# Fitting a minibinder to a LysR-type helix-turn-helix domain

A binder for this site has to cover exposed nonpolar side chains while accommodating the hydroxyl, amide and charged groups scattered among them. Any polar group that it shields from water needs a new partner, or its burial carries a cost. The target is an HTH lysR-type domain-containing protein from Sneathiella, and the sequence here may represent just one domain of it.

Target sequence: MANFRLAQLNTFAKVIELETFSATAEYFGVTQPAITIQISELEKALGVRVVERSSRRTKPTEAGKELLKHVVKIDAAISKMLAGMEKHRGDVGK

Starting binder, 65 residues: MTDEEADDIKDAFDLVFLDVMNSDGDDGDEKVKALAAATAGLIELSKDNPKLQDYFKEMYDILKS

Predicted complex (target, then binder):
Amino acid sequence: MANFRLAQLNTFAKVIELETFSATAEYFGVTQPAITIQISELEKALGVRVVERSSRRTKPTEAGKELLKHVVKIDAAISKMLAGMEKHRGDVGK
Amino acid sequence: MTDEEADDIKDAFDLVFLDVMNSDGDDGDEKVKALAAATAGLIELSKDNPKLQDYFKEMYDILKS
């Protein structure tokens, strides 16, 4: 089983959305190498490149496009889970 | 050097870094050593831009680890 972290998926999706590593580092409030190593580690864990090497704007590979579809579904599932948990905060036995 | 020009340099270097770090072929270790050596030179060449120099220093530490 691939050994990756959810944070790495979120970083990948944001790198593609913001089109540069520099903008992504600014978004997360971390150093740019911290973003770059997260992408490197994700690719090693998946055994596949997800970011194109040939473009100044960060673009997904074909595998990266597929991964993005799954990241969207994962994020939606997490959001639904968190919304469901909200009704239990301060719960009086429901 | 403008912040935009420095960001462009860092963004370009990130792609080289990813290419080298995921180069698990026969010459992967030599590529890492070569990039580390080039990065050490870039630390010196960027001494008048502290943010860019700090970026190269951090990348160097990763390449050496």
């Amino acid at each position: 089983m691939a050994n990756f972290r959810l944070a790495q998926l979120n970083t990948f999706a944001k790198v593609i959305e913001l089109e540069t590593f520099s903008a992504t580092a600014e978004y997360f409030g971390v150093t740019q190498p911290a973003i770059t190593i997260q992408i490197s580690e994700l690719e090693k864990a998946l055994g596949v490149r997800v970011v194109e090497r040939s473009s100044r704007r960060t673009k997904p590979t074909e595998a990266g496009k597929e991964l993005l579809k799954h990241v969207v579904k994962i994020d939606a599932a997490i959001s639904k889970m968190l919304a469901g948990m909200e009704k239990h905060r301060g719960d009086v036995g429901k | 050097m403008t912040d935009e020009e420095a960001d462009d340099i860092k963004d370009a270097f990130d792609l080289v870094f990813l290419d080298v770090m995921n180069s698990d072929g026969d010459d992967g270790d030599e590529k890492v050593k070569a990039l580390a050596a080039a990065t050490a030179g870039l630390i010196e060449l960027s001494k008048d831009n502290p943010k860019l120099q700090d970026y190269f220093k951090e990348m160097y530490d990763i390449l050496k680890s």

All structures and binding effects here are model predictions, and experiments might show something different.

At the start, binder helix 1 lies across target Phe21, Ser22 and the helix running from Gln32 to Lys44, with acidic side chains reaching target Arg49 and Arg56. Binder helix 3 adds a smaller patch around target Thr31 and Pro33. Each round makes one or more replacements in the template, meaning the best design so far.

## 1. Leu15→Glu

Judged against the template, the Leu15→Glu variant's predicted hold on the target is far looser. Binder Leu15, in helix 1, only grazes target Phe21, Glu52, Arg53, Ser55 and Arg56, yet with glutamate there the binder cannot be placed reliably. A charge may be poorly tolerated beside an aromatic ring and another acid, in a space that suits leucine. The template is unchanged.

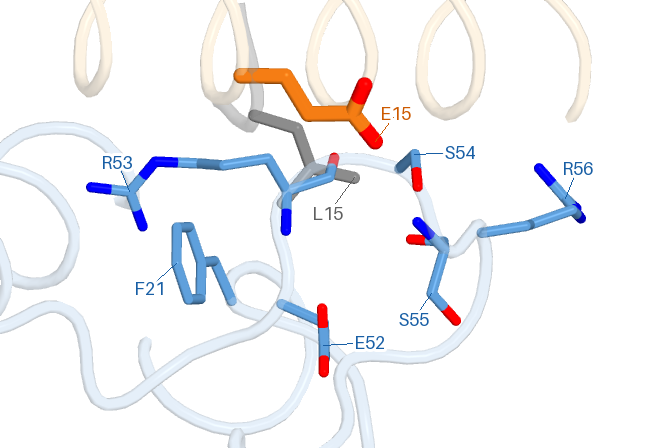
Binder Leu15→Glu beside target Phe21 and Glu52 to Arg56, with the old side chain in gray, the new one in orange and target residues in blue. The close-ups each come from a single predicted structure, whose polar contacts are dashed; the description keeps to bonds found in a majority of the models.

## 2. Leu18→Arg

Leu18→Arg, within the binding region of helix 1, is predicted to disfavor binding strongly. Binder Leu18 nestles among target Phe21, Thr36, Ile39, Ser40 and Arg53, and its backbone hydrogen-bonds to that arginine. The variant yields no dependable bound arrangement. The likely difficulty is forcing a long, positive side chain into a largely nonpolar hollow edged by another positive charge. Leucine stays.

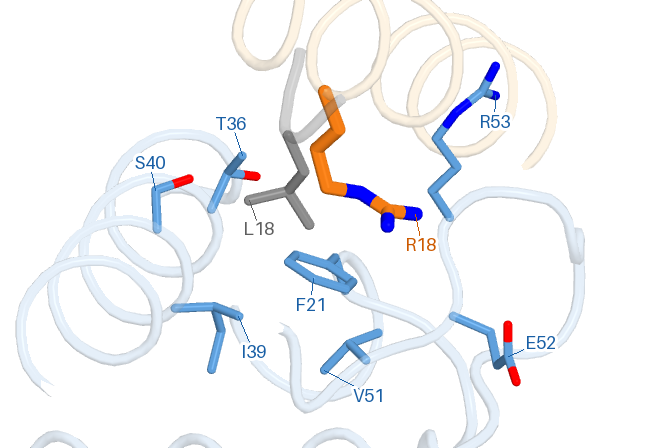
Binder Leu18→Arg among target Phe21, Thr36, Ile39, Ser40 and Arg53.

## 3. Glu58→Arg

If Glu58→Arg is made, binding to the target is expected to be poorer. From helix 3, binder Glu58 hydrogen-bonds to target Thr31 and rests against Pro33. Arginine touches both residues but makes no hydrogen bond. That loss need not be the cause, since the replacement also reverses the charge and adds bulk near the start of a target helix, where positive groups tend to be unwelcome. It is not adopted.

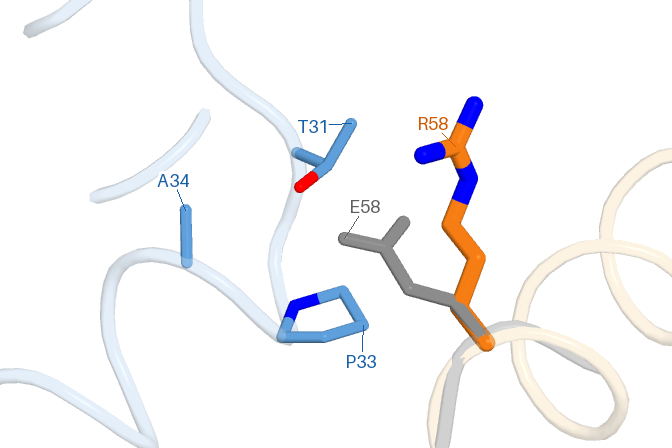
Binder Glu58→Arg next to target Thr31, Pro33 and Ala34.

## 4. Asp11→Ser

In this model, Asp11→Ser appears to leave the binder much worse at binding the target. Binder Asp11, in helix 1, sits against target Thr20 and hydrogen-bonds to Gln32 and to both the backbone and side chain of Ser22. With serine, no convincing complex emerges. A short hydroxyl side chain probably cannot bridge the donors that a carboxylate gathers at once. The template keeps Asp11.

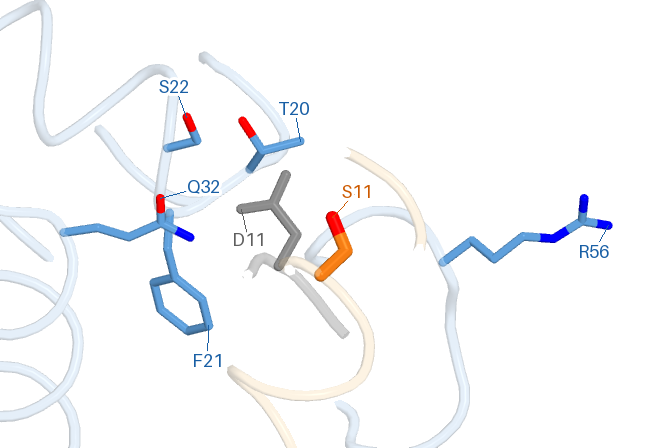
Binder Asp11→Ser with target Thr20, Phe21, Ser22 and Gln32.

## 5. Glu58→Gln

The Glu58→Gln variant's computed hold on the target is neither firmer nor looser than the template's. Glutamine lies against target Thr31 and Pro33 without glutamate's hydrogen bond to Thr31, and binder Met59 loses contact with target Thr36. The bond and the negative charge therefore both look dispensable, which suggests that arginine's positive charge or size is the trouble in round 3. With nothing gained, Glu58 remains.

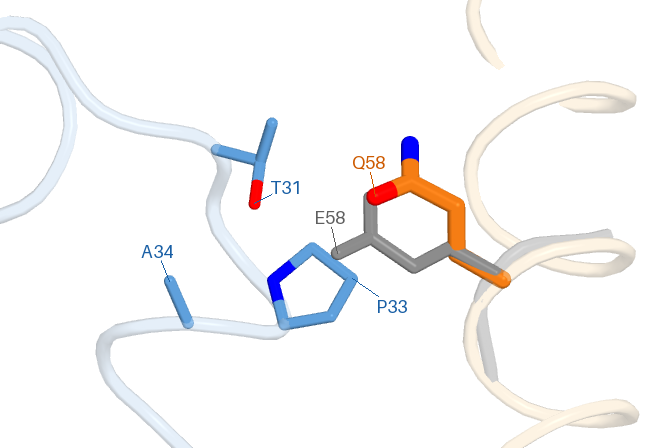
Binder Glu58→Gln next to target Thr31, Pro33 and Ala34.

## 6. Asp14→Glu

Asp14→Glu, in the binding face of helix 1, heavily disfavors modelled binding. Binder Asp14 fits against target Phe21, Gln32 and Thr36, hydrogen-bonding to the latter two. Glutamate keeps the bond to Thr36 and reaches Pro33, but loses the bond to Gln32.

Neighbors shift too. Despite some new contacts, binder Leu18 gives up target Phe21 and its backbone bond to Arg53, while binder Tyr55 leaves target Gln32. Since the charge is the same, the extra methylene presumably upsets a closely spaced network. Asp14 is retained.

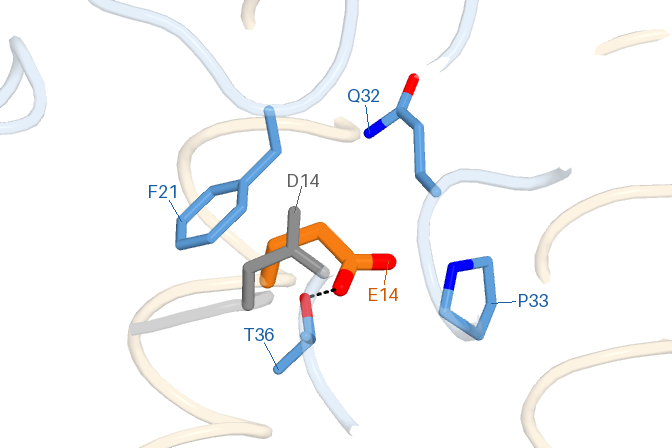
Binder Asp14→Glu with target Phe21, Gln32, Pro33 and Thr36.

## 7. Asp7→Asn and Ser23→Asp

If Asp7→Asn and Ser23→Asp are made together, binding is predicted to be far poorer. The binder settles into a different pose. Its position 7, in helix 1, loses contact with target Ser22, while loop position 23, previously without a lasting partner, bonds through its backbone to target Arg56. The new acid might draw the loop toward that arginine, but the effects of the two replacements cannot be separated. Neither is carried forward from this round.

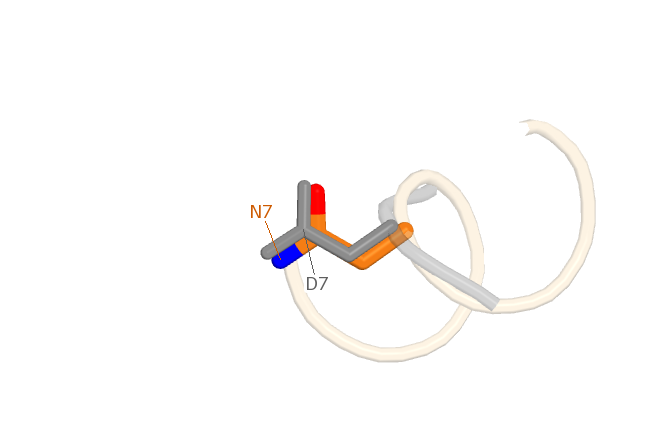
Binder Asp7→Asn, with the old binder laid onto the new pose and no target residue near enough to be drawn.

## 8. Lys10→Ile

In this model, Lys10→Ile appears to make the binder far worse at binding. Binder Lys10 leans on target Gln32 from helix 1, whereas the isoleucine variant has no well-defined position on the target. Isoleucine branches close to the backbone and may fit badly where a flexible, unbranched chain can lie, though the lysine's modest contact does not itself explain so large a drop. The template stands.

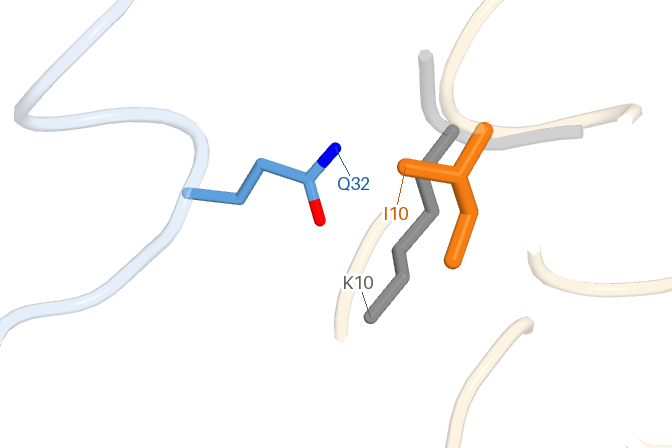
Binder Lys10→Ile beside target Gln32.

## 9. Ile62→Thr

Compared with the template, the Ile62→Thr variant has a much looser predicted hold. Binder Ile62, in helix 3, just brushes target Pro33 and Ile37. Threonine makes steadier contact with Ile37, while binder Asn22 parts from target Lys44. These small changes hardly account for the result. One possibility is that a polar group weakens nonpolar packing where the binder's helices meet the target. Ile62 is kept.

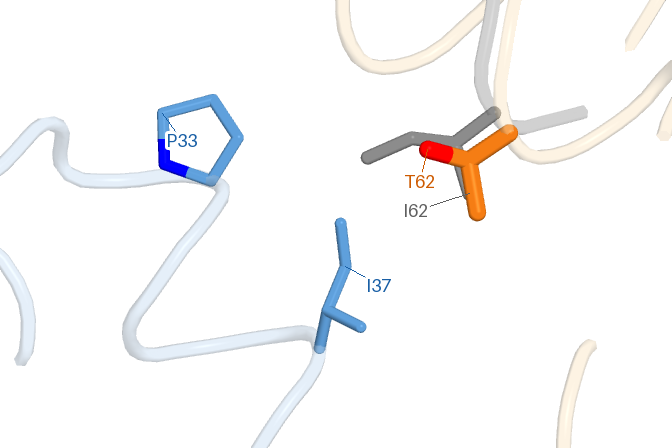
Binder Ile62→Thr near target Pro33 and Ile37.

## 10. Asp8→Pro

Asp8→Pro in binder helix 1 is computed to disfavor binding. Aspartate forms a salt bridge with target Arg56, but proline finds no lasting partner, and binder Lys10 also slips off target Gln32. Proline lacks the backbone NH that a helix uses for hydrogen bonding, so local distortion may add to the cost of the missing salt bridge. The replacement is dropped.

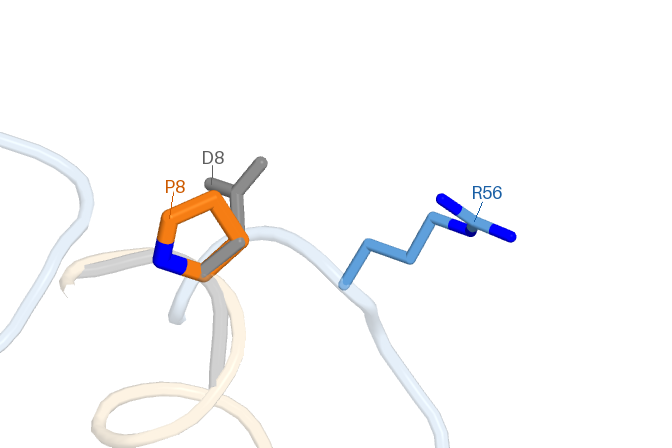
Binder Asp8→Pro beside target Arg56.

## 11. Leu18→Ile

If Leu18→Ile is made, binding to the target is expected to be better. Isoleucine preserves the contacts with target Phe21, Thr36, Ile39 and Ser40 but releases Arg53. That arginine now lies against binder Leu15 and forms a salt bridge with binder Asp19, and binder Asn22 gains a hydrogen bond to the backbone of target Ser40.

Farther along the interface, binder Asp7 and Asp11 lose some contact with target Thr20 and Ser22. The reshaped side chain seems to keep the hollow filled while letting its neighbors pair more favorably. This variant becomes the template.

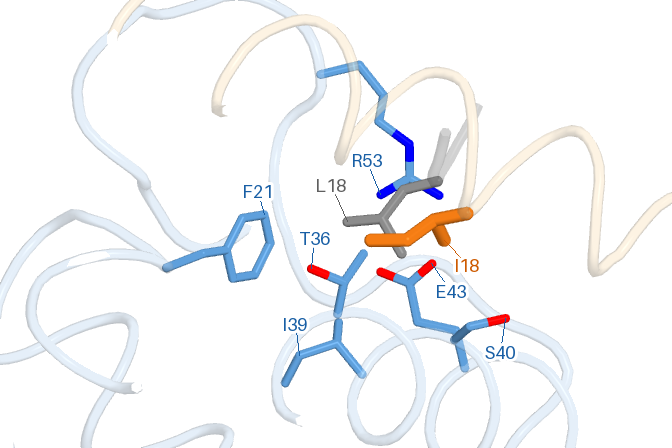
Binder Leu18→Ile among target Phe21, Thr36, Ile39, Ser40 and Arg53.

## 12. Ile62→Arg

As modelled, Ile62→Arg leaves the binder much worse at binding the target. Arginine presses on target Ile37, where isoleucine only skims Ile37 and Pro33, so the contacts again offer little explanation. With both a small polar and a long charged residue faring badly, binder position 62 probably needs nonpolar character, perhaps to support the binder's own fold. The template does not change.

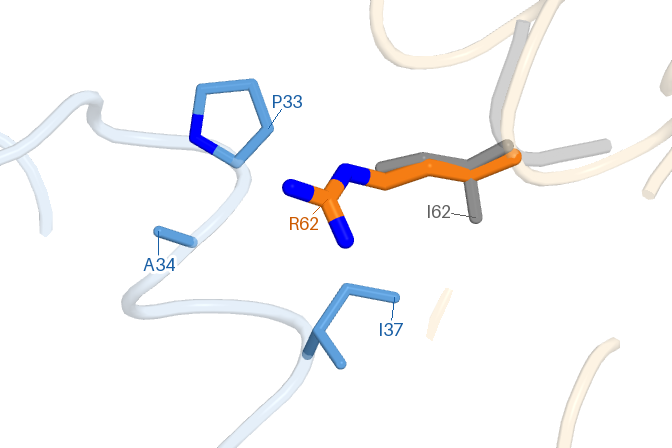
Binder Ile62→Arg near target Pro33, Ala34 and Ile37.

## 13. Asn22→His and Glu58→Asp

Judged against the template, the variant with Asn22→His and Glu58→Asp has a far looser computed hold. In helix 1, histidine still touches target Lys44 but lacks asparagine's hydrogen bonds to Ser40. In helix 3, the shorter aspartate keeps target Pro33 and no longer reaches Thr31. Binder Asp14 gains packing against target Gln32. Weakening two separate patches may explain the drop, but neither replacement can be singled out. Both are discarded.

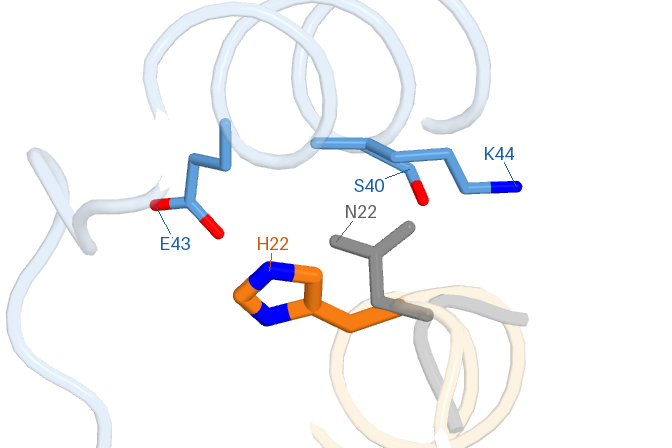
Binder Asn22→His with target Ser40, Glu43 and Lys44.

## 14. Leu15→Ile

Leu15→Ile, within the binder's binding region, is predicted to disfavor binding sharply. In this template, binder Leu15 contacts both target Phe21 and Arg53, while isoleucine retains only Arg53. Moving the branch toward the backbone apparently pulls nonpolar surface away from the ring. Together with round 1, this suggests that leucine's shape matters here as well as its hydrophobicity. Leu15 stays.

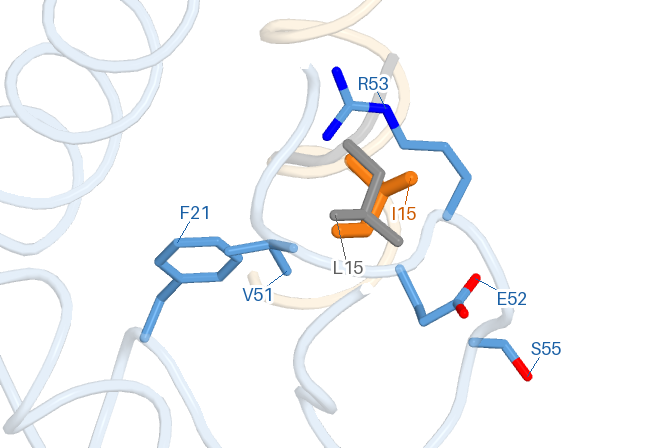
Binder Leu15→Ile beside target Phe21, Val51, Glu52, Arg53 and Ser55.

## 15. Asn22→Phe

With Asn22→Phe in place, binding to the target is predicted to be better. Binder position 22 gives up its hydrogen bonds to target Ser40 and its contact with Lys44, and the ring instead lies across target Glu43 and loop residues Gly47, Val48 and Arg49. A broad aromatic face plausibly covers the backbone and side-chain carbons there well enough to outweigh the lost bonds.

Binder Asp7 and Asp11 also recover their contacts around target Thr20 and Ser22, although binder Leu15 leaves target Arg53 and binder Ile18 leaves target Thr36 and Ile39. Phe22 joins Ile18 in the template.

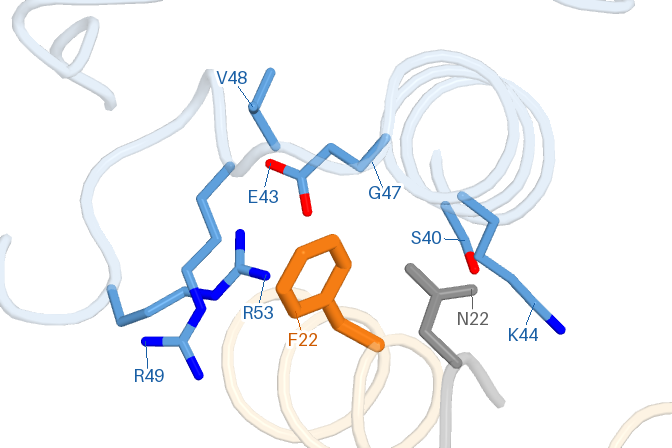
Binder Asn22→Phe with target Ser40, Glu43, Lys44, Gly47, Val48 and Arg49.

## 16. Asp7→Asn and Lys10→Met

In this model, Asp7→Asn and Lys10→Met together appear to leave the binder better at binding the target. Asparagine rests on target Ser22 just as aspartate does, and methionine has only a glancing contact with target Gln32, less than lysine's. Binder Ile18 moves back onto target Thr36 and Ile39 and away from Ser40 and Val51.

The local contacts do not explain the gain, and neither replacement can take sole credit. Still, the result suggests that round 8 reflects isoleucine's shape more than the loss of charge, and that Asn7 is not harmful in every setting. Both replacements enter the template.

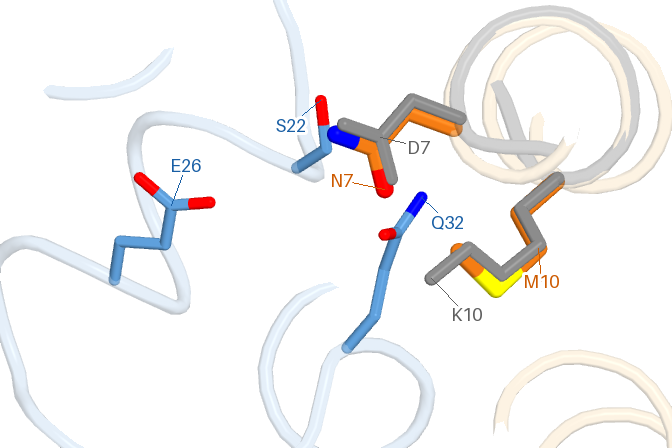
Binder Asp7→Asn and Lys10→Met near target Ser22, Glu26 and Gln32.

## 17. Asp14→Val and Met21→Phe

Relative to the template, the variant with Asp14→Val and Met21→Phe has a far looser predicted hold. Valine still touches target Phe21 and Thr36 but cannot make aspartate's hydrogen bonds to Gln32 and Thr36. The binder's new phenylalanine, also in helix 1, settles against target Ser40 and Lys44, which methionine scarcely reaches.

Binder Met10 and Asp11 gain contacts, but binder Leu15 and Ile18 lose target Phe21 and Thr36 respectively, and binder Glu58 loses its bond to target Thr31. Round 6 makes the removal of Asp14 a plausible cause, though this pair does not isolate it. Neither replacement is kept.

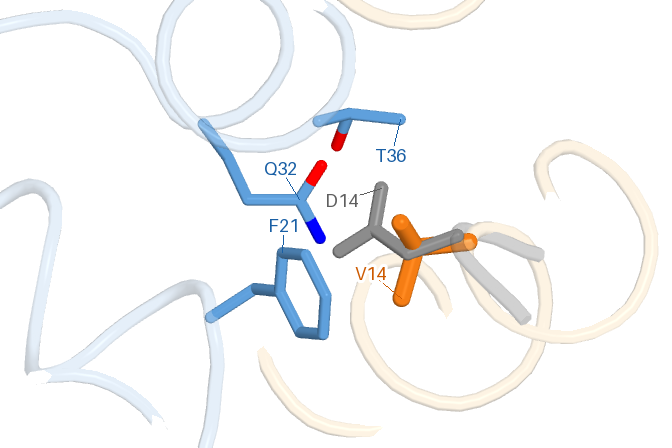
Binder Asp14→Val with target Phe21, Gln32 and Thr36.

## The resulting design

The best design overall comes from round 16. It carries Asp7→Asn, Lys10→Met, Leu18→Ile and Asn22→Phe, has a confidently modelled interface, and is predicted to bind far better than the starting binder.

Final sequence: MTDEEANDIMDAFDLVFIDVMFSDGDDGDEKVKALAAATAGLIELSKDNPKLQDYFKEMYDILKS

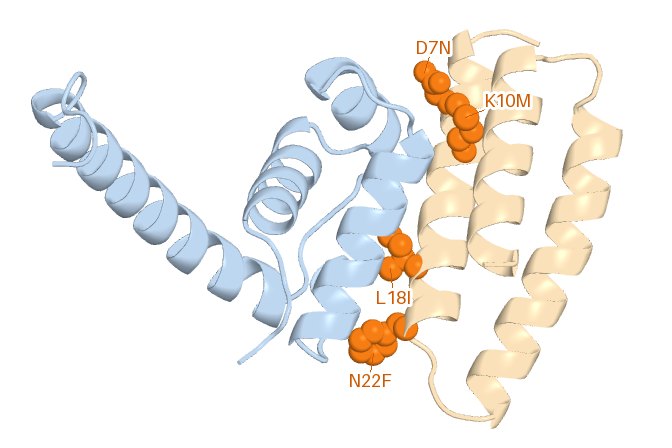
The whole final complex, with the target in pale blue, the binder in pale orange and side chains that differ from the start as orange spheres.

## What this target wants from a binder

The predictions favor a helix 1 that combines precise polar anchors with closely fitted nonpolar side chains. Aspartate is preferred at binder positions 11 and 14, where it hydrogen-bonds to target Ser22, Gln32 and Thr36. Around target Phe21, the preference is leucine at binder position 15 and isoleucine at 18, so these isomers are not interchangeable. An aromatic ring at binder position 22 covers the target loop from Gly47 to Arg49, and Asn7 with Met10 is favored as a pair.

Other binder residues support the interface without having been varied: Phe17 against target Thr36 and Ile37, Asp19 paired with target Arg49 and Arg53, and Tyr55 and Met59 around target Pro33. Binder position 58 accepts glutamate or glutamine about equally.

On the binder, the predictions argue against glutamate at 15, arginine at 18 or 58, a shorter neutral side chain at 11, a longer acid at 14, isoleucine at 10 and proline at 8. They also favor keeping position 62 nonpolar, even though it makes very little contact with the target.